# Reshaping a minibinder against ferredoxin

The starting design is a helical minibinder of 89 residues, and modelling cannot place it reliably on its target. That target is a bacterial ferredoxin, possibly just one domain of the protein.

Target sequence: MTMKIKVDFDLCESNGLCEAMAPEVFELDDDDFLQLNAEETTDENMDNVKRAVAACPRAAITLVEE

Starting design: SEMLELFRKFAVRFIREFVKQGVKNPEDARRLVERVAKEYGLPDAVEVFAKHLRKLFKKYPPDEVGRVFLTKFFGFSDEEVEEILRENR

Modelled complex:
């Protein structure tokens, strides 16, 4: 099962906690702008992505089933 | 959320020790992150936090790094950080 990873960049304050939980997916660049290295979850990253969603201070990350 | 609250508790413990020990370089900051992250059950975050601390030491004086770390990555206000550090004194 894969889910699409969506970020509301209007809500996102570029906090690094999502990167801390799922660094293979979420990365802050040198300007501290959030970059996504994947558009969908995998079985391998699902747990970390869910933890990143829960850690976001602004609740800017959602998972959407295709 | 419960995960966010856990990270914020980690951050409070981290900044109090950071200031108390007079941490001045990224290698000592990394060791402190490792110890406190293990205490709060967050070992997976160590590498990412250490990376960001190294970057902060390049941009800010050592005595500002802890404050910037909390406000930037954990959502603390400047006022909250000042209160935390005042209680630690």
């Amino acid at each position: 099962m894969t889910m699409k990873i969506k970020v509301d960049f209007d809500l996102c304050e570029s906090n690094g906690l999502c990167e801390a939980m799922a660094p293979e997916v979420f990365e802050l660049d040198d300007d501290d702008f959030l970059q996504l290295n994947a558009e969908e979850t995998t079985d391998e990253n699902m747990d970390n992505v869910k933890r990143a969603v829960a850690a976001c201070p602004r609740a800017a990350i959602t998972l959407v089933e295709e | 959320s419960e995960m966010l609250e856990l990270f914020r508790k980690f951050a409070v413990r981290f900044i109090r020790e950071f200031v108390k020990q007079g941490v001045k370089n990224p290698e000592d900051a990394r060791r402190l992150v490792e110890r406190v992250a293990k205490e709060y059950g967050l070992p997976d975050a160590v590498e990412v936090f250490a990376k960001h601390l190294r970057k902060l030491f390049k941009k800010y004086p050592p005595d500002e790094v802890g404050r910037v770390f909390l406000t930037k990555f954990f959502g603390f206000s400047d006022e909250e950080v000042e209160e935390i550090l005042r209680e630690n004194r």

Every structure here is predicted, and every verdict on binding is computed from those structures rather than measured. Each mutant is made from the best design so far, the incumbent, and compared with it. Substitutions always refer to the binder.

## 1. p.Ala45Val + p.Gly75Gln

What follows from enlarging two small residues with p.Ala45Val + p.Gly75Gln? Predicted binding stays about the same, and the starting design remains the incumbent. Binder Val45 in helix 3 meets target Ala20, and the binder's loop residue Gln75 meets target Pro57. The start offers no reliable contacts for comparison, but these new ones bring no clear advantage.

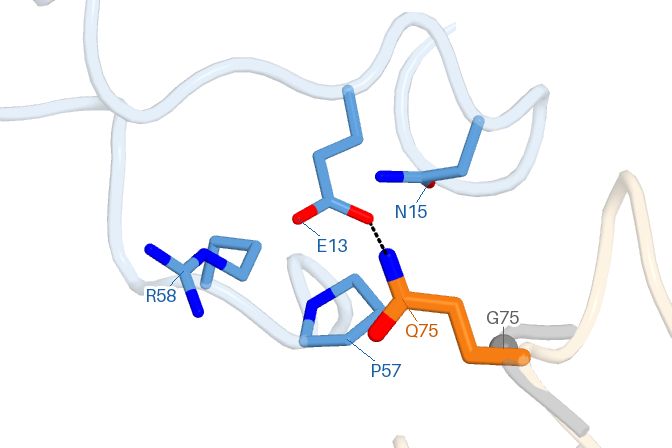
The p.Gly75Gln site, with the old residue gray, the new side chain orange, and target Glu13, Asn15, Pro57 and Arg58 blue. Each close-up shows one of several predicted models, with close polar atoms joined by dashes; some don't hold up in repeat predictions, and the text doesn't count them.

## 2. p.Phe73Met

What if p.Phe73Met trades a rigid ring in helix 4 for a flexible chain? The mutant is predicted to bind better and becomes the incumbent. Where the phenylalanine had no dependable placement, methionine rests against target Asn15 and Gly16. Glycine leaves the backbone accessible, and a pliable side chain may follow this target loop more easily.

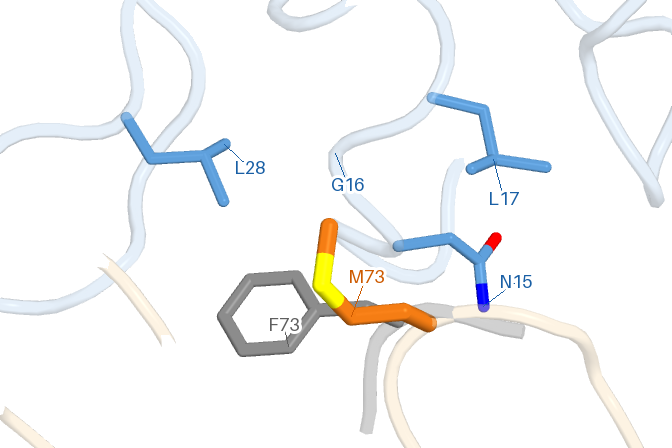
The p.Phe73Met site with target Asn15, Gly16, Leu17 and Leu28.

## 3. p.Phe7Leu

How does helix 1 respond to p.Phe7Leu? Predicted binding is far better, and the substitution is carried forward. Leucine touches the same target residues as phenylalanine: Leu17, Met21 and Ala55. Elsewhere, binder Met3 gains target Met21, binder Met73 exchanges target Asn15 for Leu17, and binder Asp44 loses its salt bridge to target Arg51. The smaller side chain may let the binder settle differently against this hydrophobic patch.

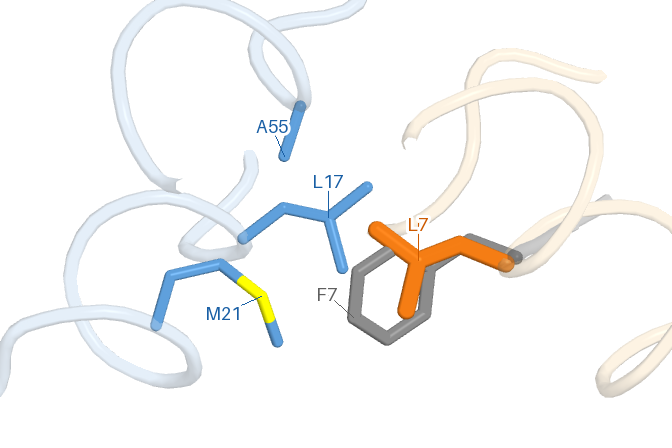
The p.Phe7Leu site with target Leu17, Met21 and Ala55.

## 4. p.Leu7Thr + p.Lys59Tyr + p.Phe74Tyr

What do three new hydroxyl groups do in p.Leu7Thr + p.Lys59Tyr + p.Phe74Tyr? This mutant is predicted to bind far worse and is dropped. It has no reliable placement, whereas the incumbent's Leu7 covers the hydrophobic patch, its Phe74 touches target Leu17, and its Lys59 grazes target Asp32. Added polarity at the patch is a plausible cause, though no substitution is isolated.

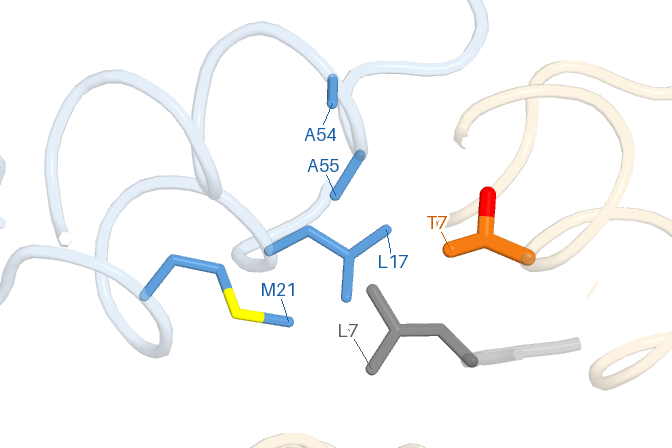
The p.Leu7Thr site with target Leu17, Met21, Ala54 and Ala55.

## 5. p.Val48Ser + p.Lys55Asp

Where does p.Val48Ser + p.Lys55Asp, in helix 3, take the design? Modelled binding becomes far worse, so the incumbent stays. Binder Val48 had rested on target Glu19 and Ala20, and binder Lys55 had paired with target Asp32; now the whole arrangement is uncertain. Serine offers less nonpolar surface and aspartate could repel the target acid, so either may contribute.

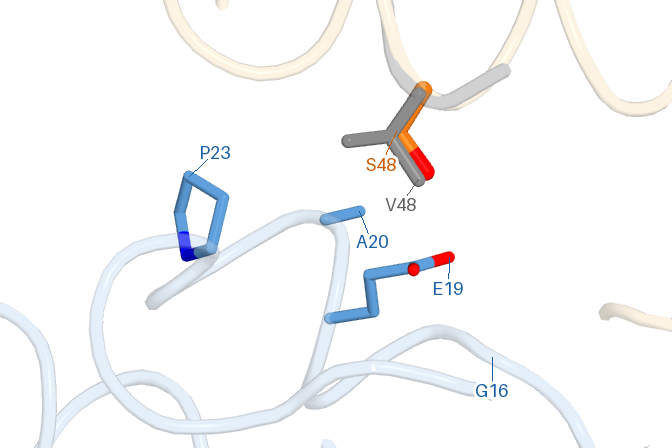
The p.Val48Ser site with target Gly16, Glu19, Ala20 and Pro23.

## 6. p.Met3Leu + p.His52Arg + p.Val68Ala

What should we expect of p.Met3Leu + p.His52Arg + p.Val68Ala? It is predicted to bind better, and all three substitutions are kept. Binder Leu3 retains methionine's contacts with target Met21, Arg51, Ala54 and Ala55. Binder His52 had hydrogen-bonded to target Glu19 and touched target Leu28; arginine instead bonds to the backbone of target Asn15. Binder position 68 has no lasting contact, and binder Leu7 loses target Leu17. Arginine's reach may help, but the credit cannot be divided.

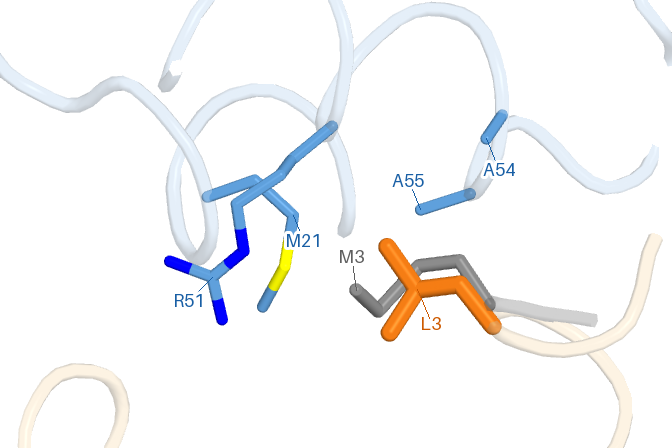
The p.Met3Leu site with target Met21, Arg51, Ala54 and Ala55.

## 7. p.Asp63Arg + p.Asp78Arg

Does reversing two charges with p.Asp63Arg + p.Asp78Arg matter? The prediction is for better binding, making this the incumbent. Neither position, in helices 4 and 5, steadily touches the target before or after, so contacts do not explain the gain. A more positive binder may suit this acidic target at long range.

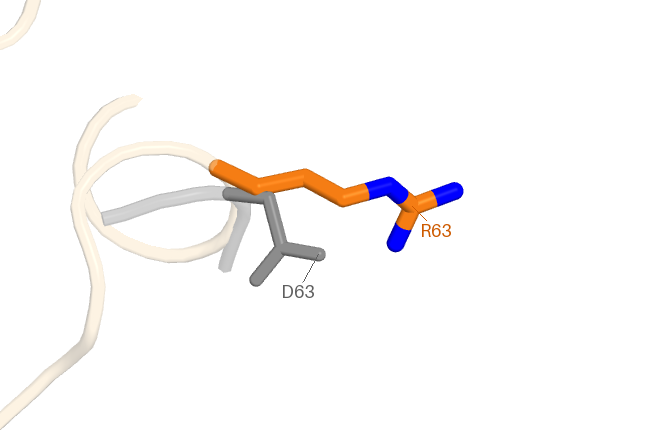
The p.Asp63Arg site, with no target residue near enough to draw.

## 8. p.Leu4Asp + p.Phe74Val

How does p.Leu4Asp + p.Phe74Val fare? Far worse binding is predicted, and neither substitution is kept. The incumbent's Leu4, in helix 1, lies against target Pro57, and its Phe74, in helix 4, against target Leu17. The mutant cannot be placed with confidence. A charge beside proline's nonpolar ring, a shorter reach toward leucine, or both could be responsible.

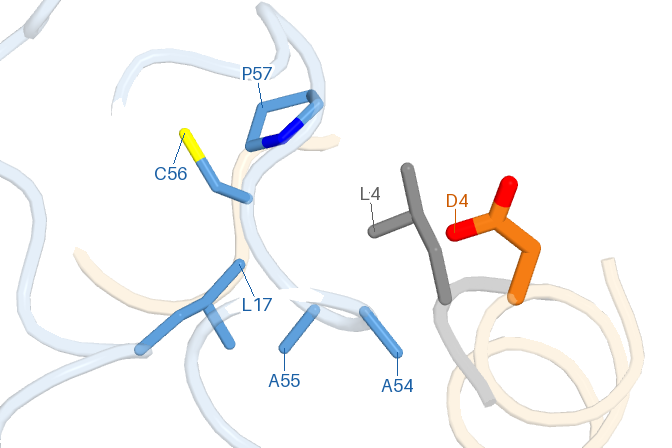
The p.Leu4Asp site with target Leu17, Ala54, Ala55, Cys56 and Pro57.

## 9. p.Lys55Arg

What comes of exchanging one positive residue for another in p.Lys55Arg? Computed binding is essentially unchanged, so lysine stays. Arginine preserves the salt bridge from helix 3 to target Asp32 and adds a hydrogen bond to the backbone of target Asp29. An extra bond need not pay, perhaps because both partners must give up water to form it.

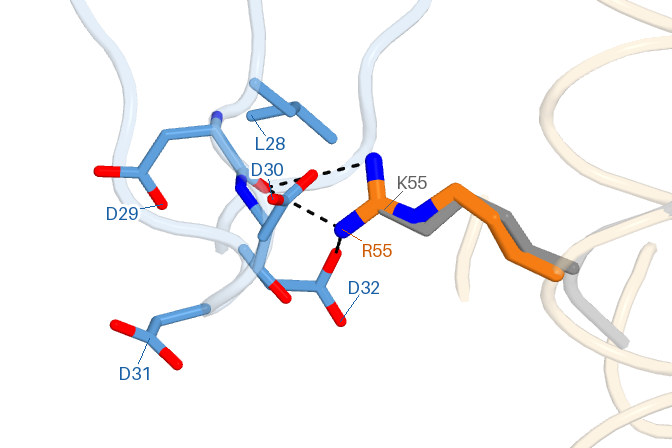
The p.Lys55Arg site with target Leu28, Asp29, Asp30, Asp31 and Asp32.

## 10. p.Leu3Trp + p.Ala45Trp + p.Lys72Ser

What happens when p.Leu3Trp + p.Ala45Trp + p.Lys72Ser brings in two large aromatics? The design is predicted to bind far worse and is set aside. Previously, binder Leu3 met target Arg51, Ala54 and Ala55, binder Ala45 brushed target Ala20 and Met21, and the backbone of binder Lys72 bonded to target Asn15. No trustworthy arrangement remains, possibly because the tryptophans crowd the interface.

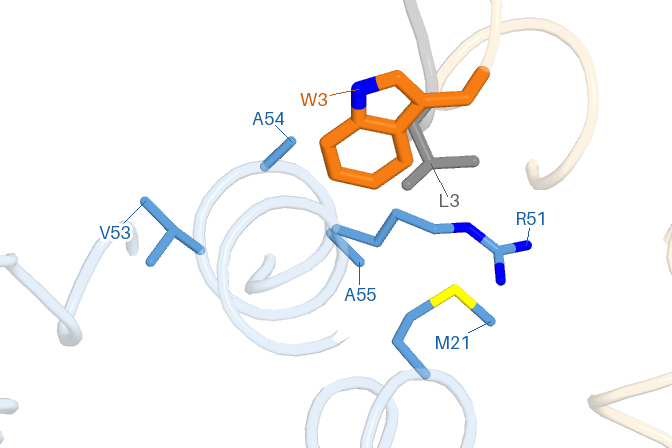
The p.Leu3Trp site, with the mutant overlaid on the incumbent's pose beside target Met21, Arg51, Val53, Ala54 and Ala55.

## 11. p.Leu6Tyr + p.Arg89Gln

And p.Leu6Tyr + p.Arg89Gln, in helix 1 and at the chain's end? This pair yields better predicted binding and gives a new incumbent. Neither position holds a steady target contact in either design, although binder Leu7 regains target Leu17. A small adjustment of helix 1 is conceivable, but direct contacts leave the gain unexplained.

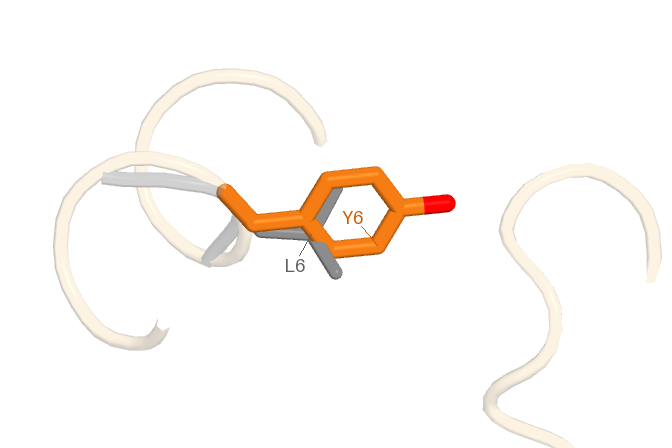
The p.Leu6Tyr site, with no target residue close enough to show.

## 12. p.Leu4Ser + p.Val48Leu

What if one side chain shrinks and another grows, as in p.Leu4Ser + p.Val48Leu? Binding is expected to be far worse, and the incumbent holds. Binder Leu4 had leaned on target Ala55 and Pro57, which serine only skims. Binder Leu48 keeps valine's partners, target Glu19 and Ala20, but binder Leu7 loses target Leu17 and Met21, while binder Phe49 shifts from target Ala20 to Leu17. Either substitution might unseat helix 1.

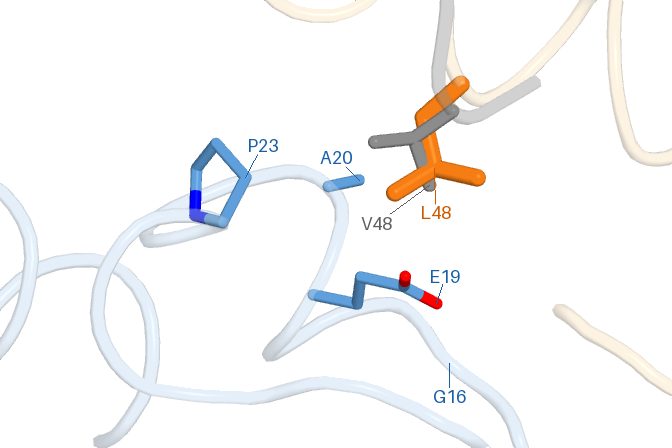
The p.Val48Leu site with target Gly16, Glu19, Ala20 and Pro23.

## 13. p.Phe74Ile

How does a branched side chain compare with a ring in p.Phe74Ile? It is predicted to bind worse, so phenylalanine remains. Both touch target Leu17, but binder Met73 now loses target Gly16, and binder Arg52 trades its bond to the backbone of target Asn15 for a salt bridge with target Asp32. The ring's shape may help hold its neighbours against the target loop.

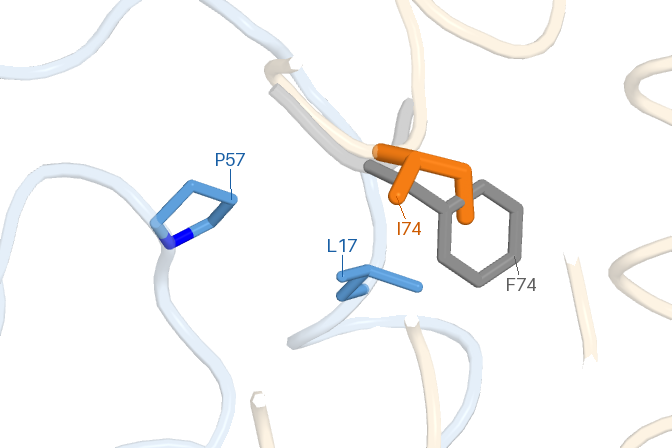
The p.Phe74Ile site with target Leu17 and Pro57.

## 14. p.Lys55Arg

What does p.Lys55Arg do in the present incumbent? Predicted binding comes out level, and the substitution is not adopted. Lysine already reaches both target Asp32 and the backbone of target Asp29. Arginine keeps these and adds a salt bridge to target Asp30, suggesting that either positive side chain supplies what this site rewards.

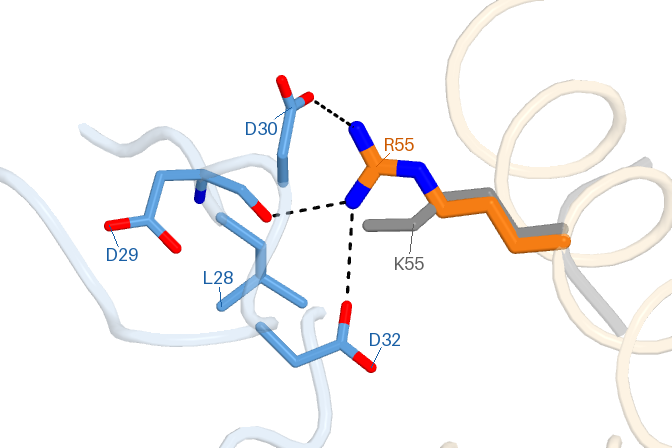
The p.Lys55Arg site with target Leu28, Asp29, Asp30 and Asp32.

## 15. p.Lys55Arg + p.Lys59Arg + p.Ile84Val

What is the combined effect of p.Lys55Arg + p.Lys59Arg + p.Ile84Val? Modelled binding hardly moves, leaving the incumbent in place. Binder Arg55 again adds target Asp30, binder Arg59 keeps lysine's salt bridge to target Asp32, and binder position 84 in helix 5 has no steady partner. Unchanged charge may account for the similar result.

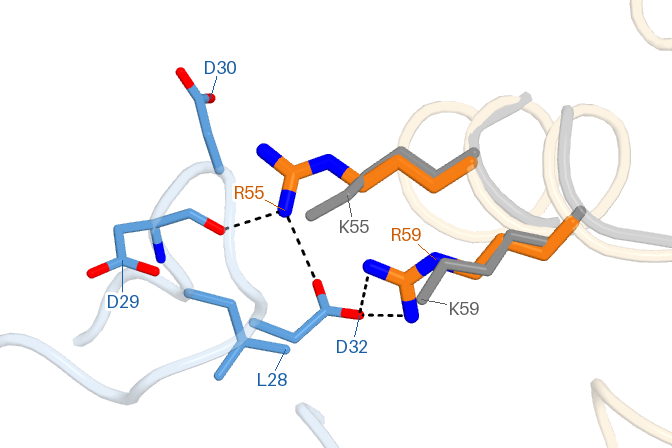
The p.Lys55Arg + p.Lys59Arg sites with target Leu28, Asp29, Asp30 and Asp32.

## 16. p.Leu3Tyr + p.Arg52Asn

Which way does p.Leu3Tyr + p.Arg52Asn go? Worse binding is predicted, and the mutant is discarded. Binder Tyr3 keeps leucine's contacts and adds target Met21. Binder Arg52, however, had bonded to the backbone of target Ser14 and Asn15, whereas asparagine merely grazes target Glu19. Lost reach and charge seem likely costs, though tyrosine could contribute.

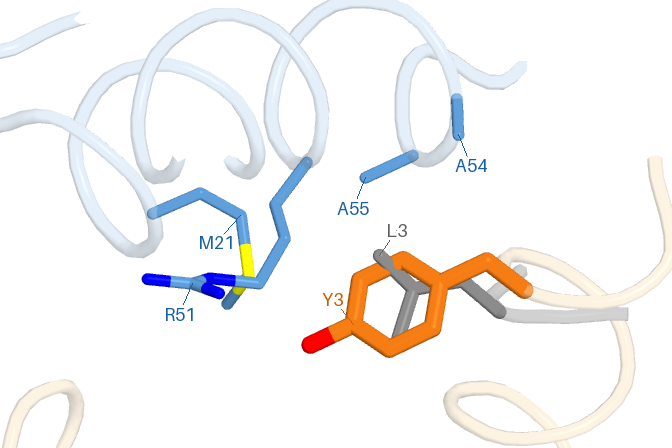
The p.Leu3Tyr site with target Met21, Arg51, Ala54 and Ala55.

## 17. p.Val12Ala + p.Lys55Arg

Where does p.Val12Ala + p.Lys55Arg land? It is predicted to bind about as well as the incumbent, which stays. Binder position 12 in helix 1 has no persistent target contact with either side chain. Arginine reproduces lysine's interactions with target Asp29 and Asp32, consistent with the even outcome.

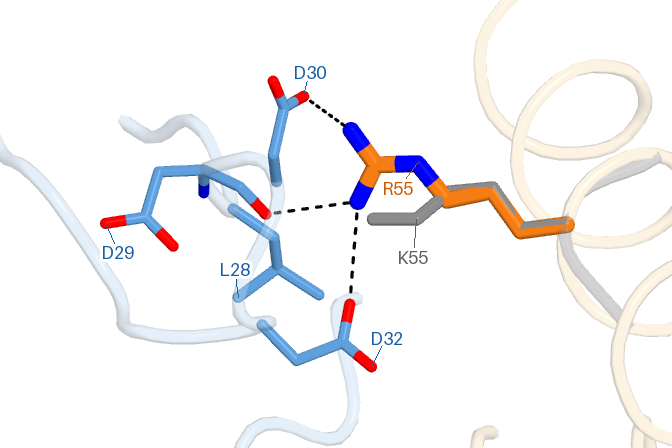
The p.Lys55Arg site beside target Leu28, Asp29, Asp30 and Asp32.

## 18. p.Leu3Glu + p.Lys72Ala

What results when p.Leu3Glu + p.Lys72Ala adds an acid and removes a base? Computed binding is far worse, and the incumbent stands. Binder Glu3 turns leucine's contact with target Arg51 into a salt bridge and still touches target Ala54 and Ala55. Binder Ala72 keeps its backbone bond to target Asn15. Yet binder Leu7 loses target Ala55, and binder Arg52 leaves target Asn15 for Asp32. A carboxylate beside alanines, or the negative shift in overall charge, may outweigh the new pairings.

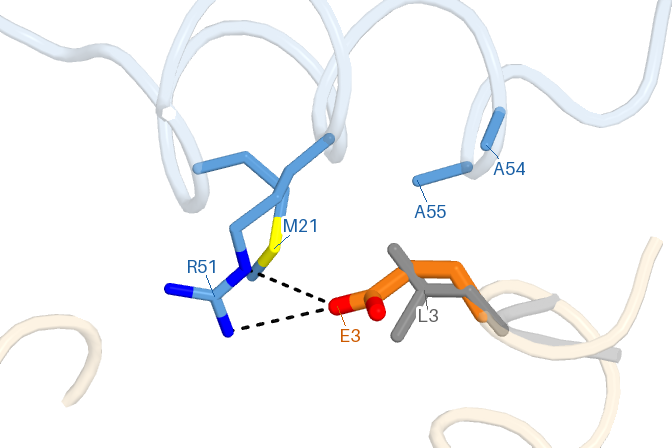
The p.Leu3Glu site with target Met21, Arg51, Ala54 and Ala55.

## What the predictions favor

The best design overall is mutant 11, predicted to bind far better than the start and placed confidently on the target. It carries p.Met3Leu + p.Leu6Tyr + p.Phe7Leu + p.His52Arg + p.Asp63Arg + p.Val68Ala + p.Phe73Met + p.Asp78Arg + p.Arg89Gln.

Final design: SELLEYLRKFAVRFIREFVKQGVKNPEDARRLVERVAKEYGLPDAVEVFAKRLRKLFKKYPPREVGRAFLTKMFGFSREEVEEILRENQ

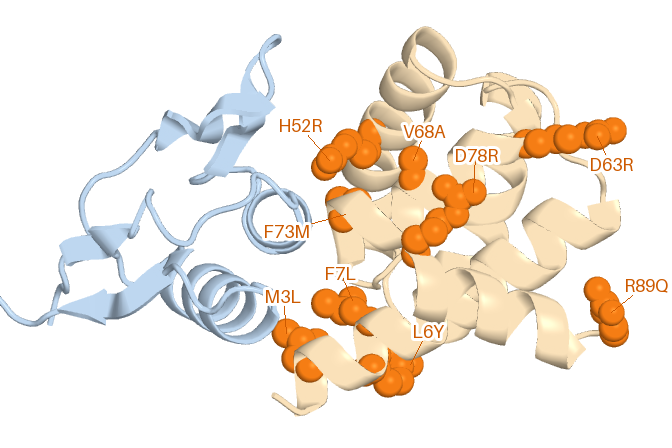
The final complex, with the target pale blue, the binder pale orange, and side chains that differ from the start as orange spheres.

The predictions favor well-fitted nonpolar side chains over target Leu17, Met21, Ala54, Ala55 and Pro57, supplied by leucines at binder positions 3, 4 and 7. Single substitutions give the clearest evidence that shape matters: on the binder, Leu7 and Met73 are each preferred to phenylalanine, while Phe74 is preferred to isoleucine. Binder Val48 and Phe49 extend the nonpolar contact to target Ala20.

Around this core, the favored design offers hydrogen bonds and positive charge. Binder Arg52 reaches the backbone of target Ser14 and Asn15, and the backbone of binder Lys72 also bonds to that asparagine. Binder Lys51 pairs with target Glu19, and binder Lys55 and Lys59 with target Asp32, where arginine brings no clear predicted gain.

The cautions come from combined substitutions and are therefore less certain. The predictions disfavor polar or acidic replacements for the three interface leucines, tryptophans at binder positions 3 and 45, a short neutral side chain at binder position 52, and negative charge facing the target's aspartates.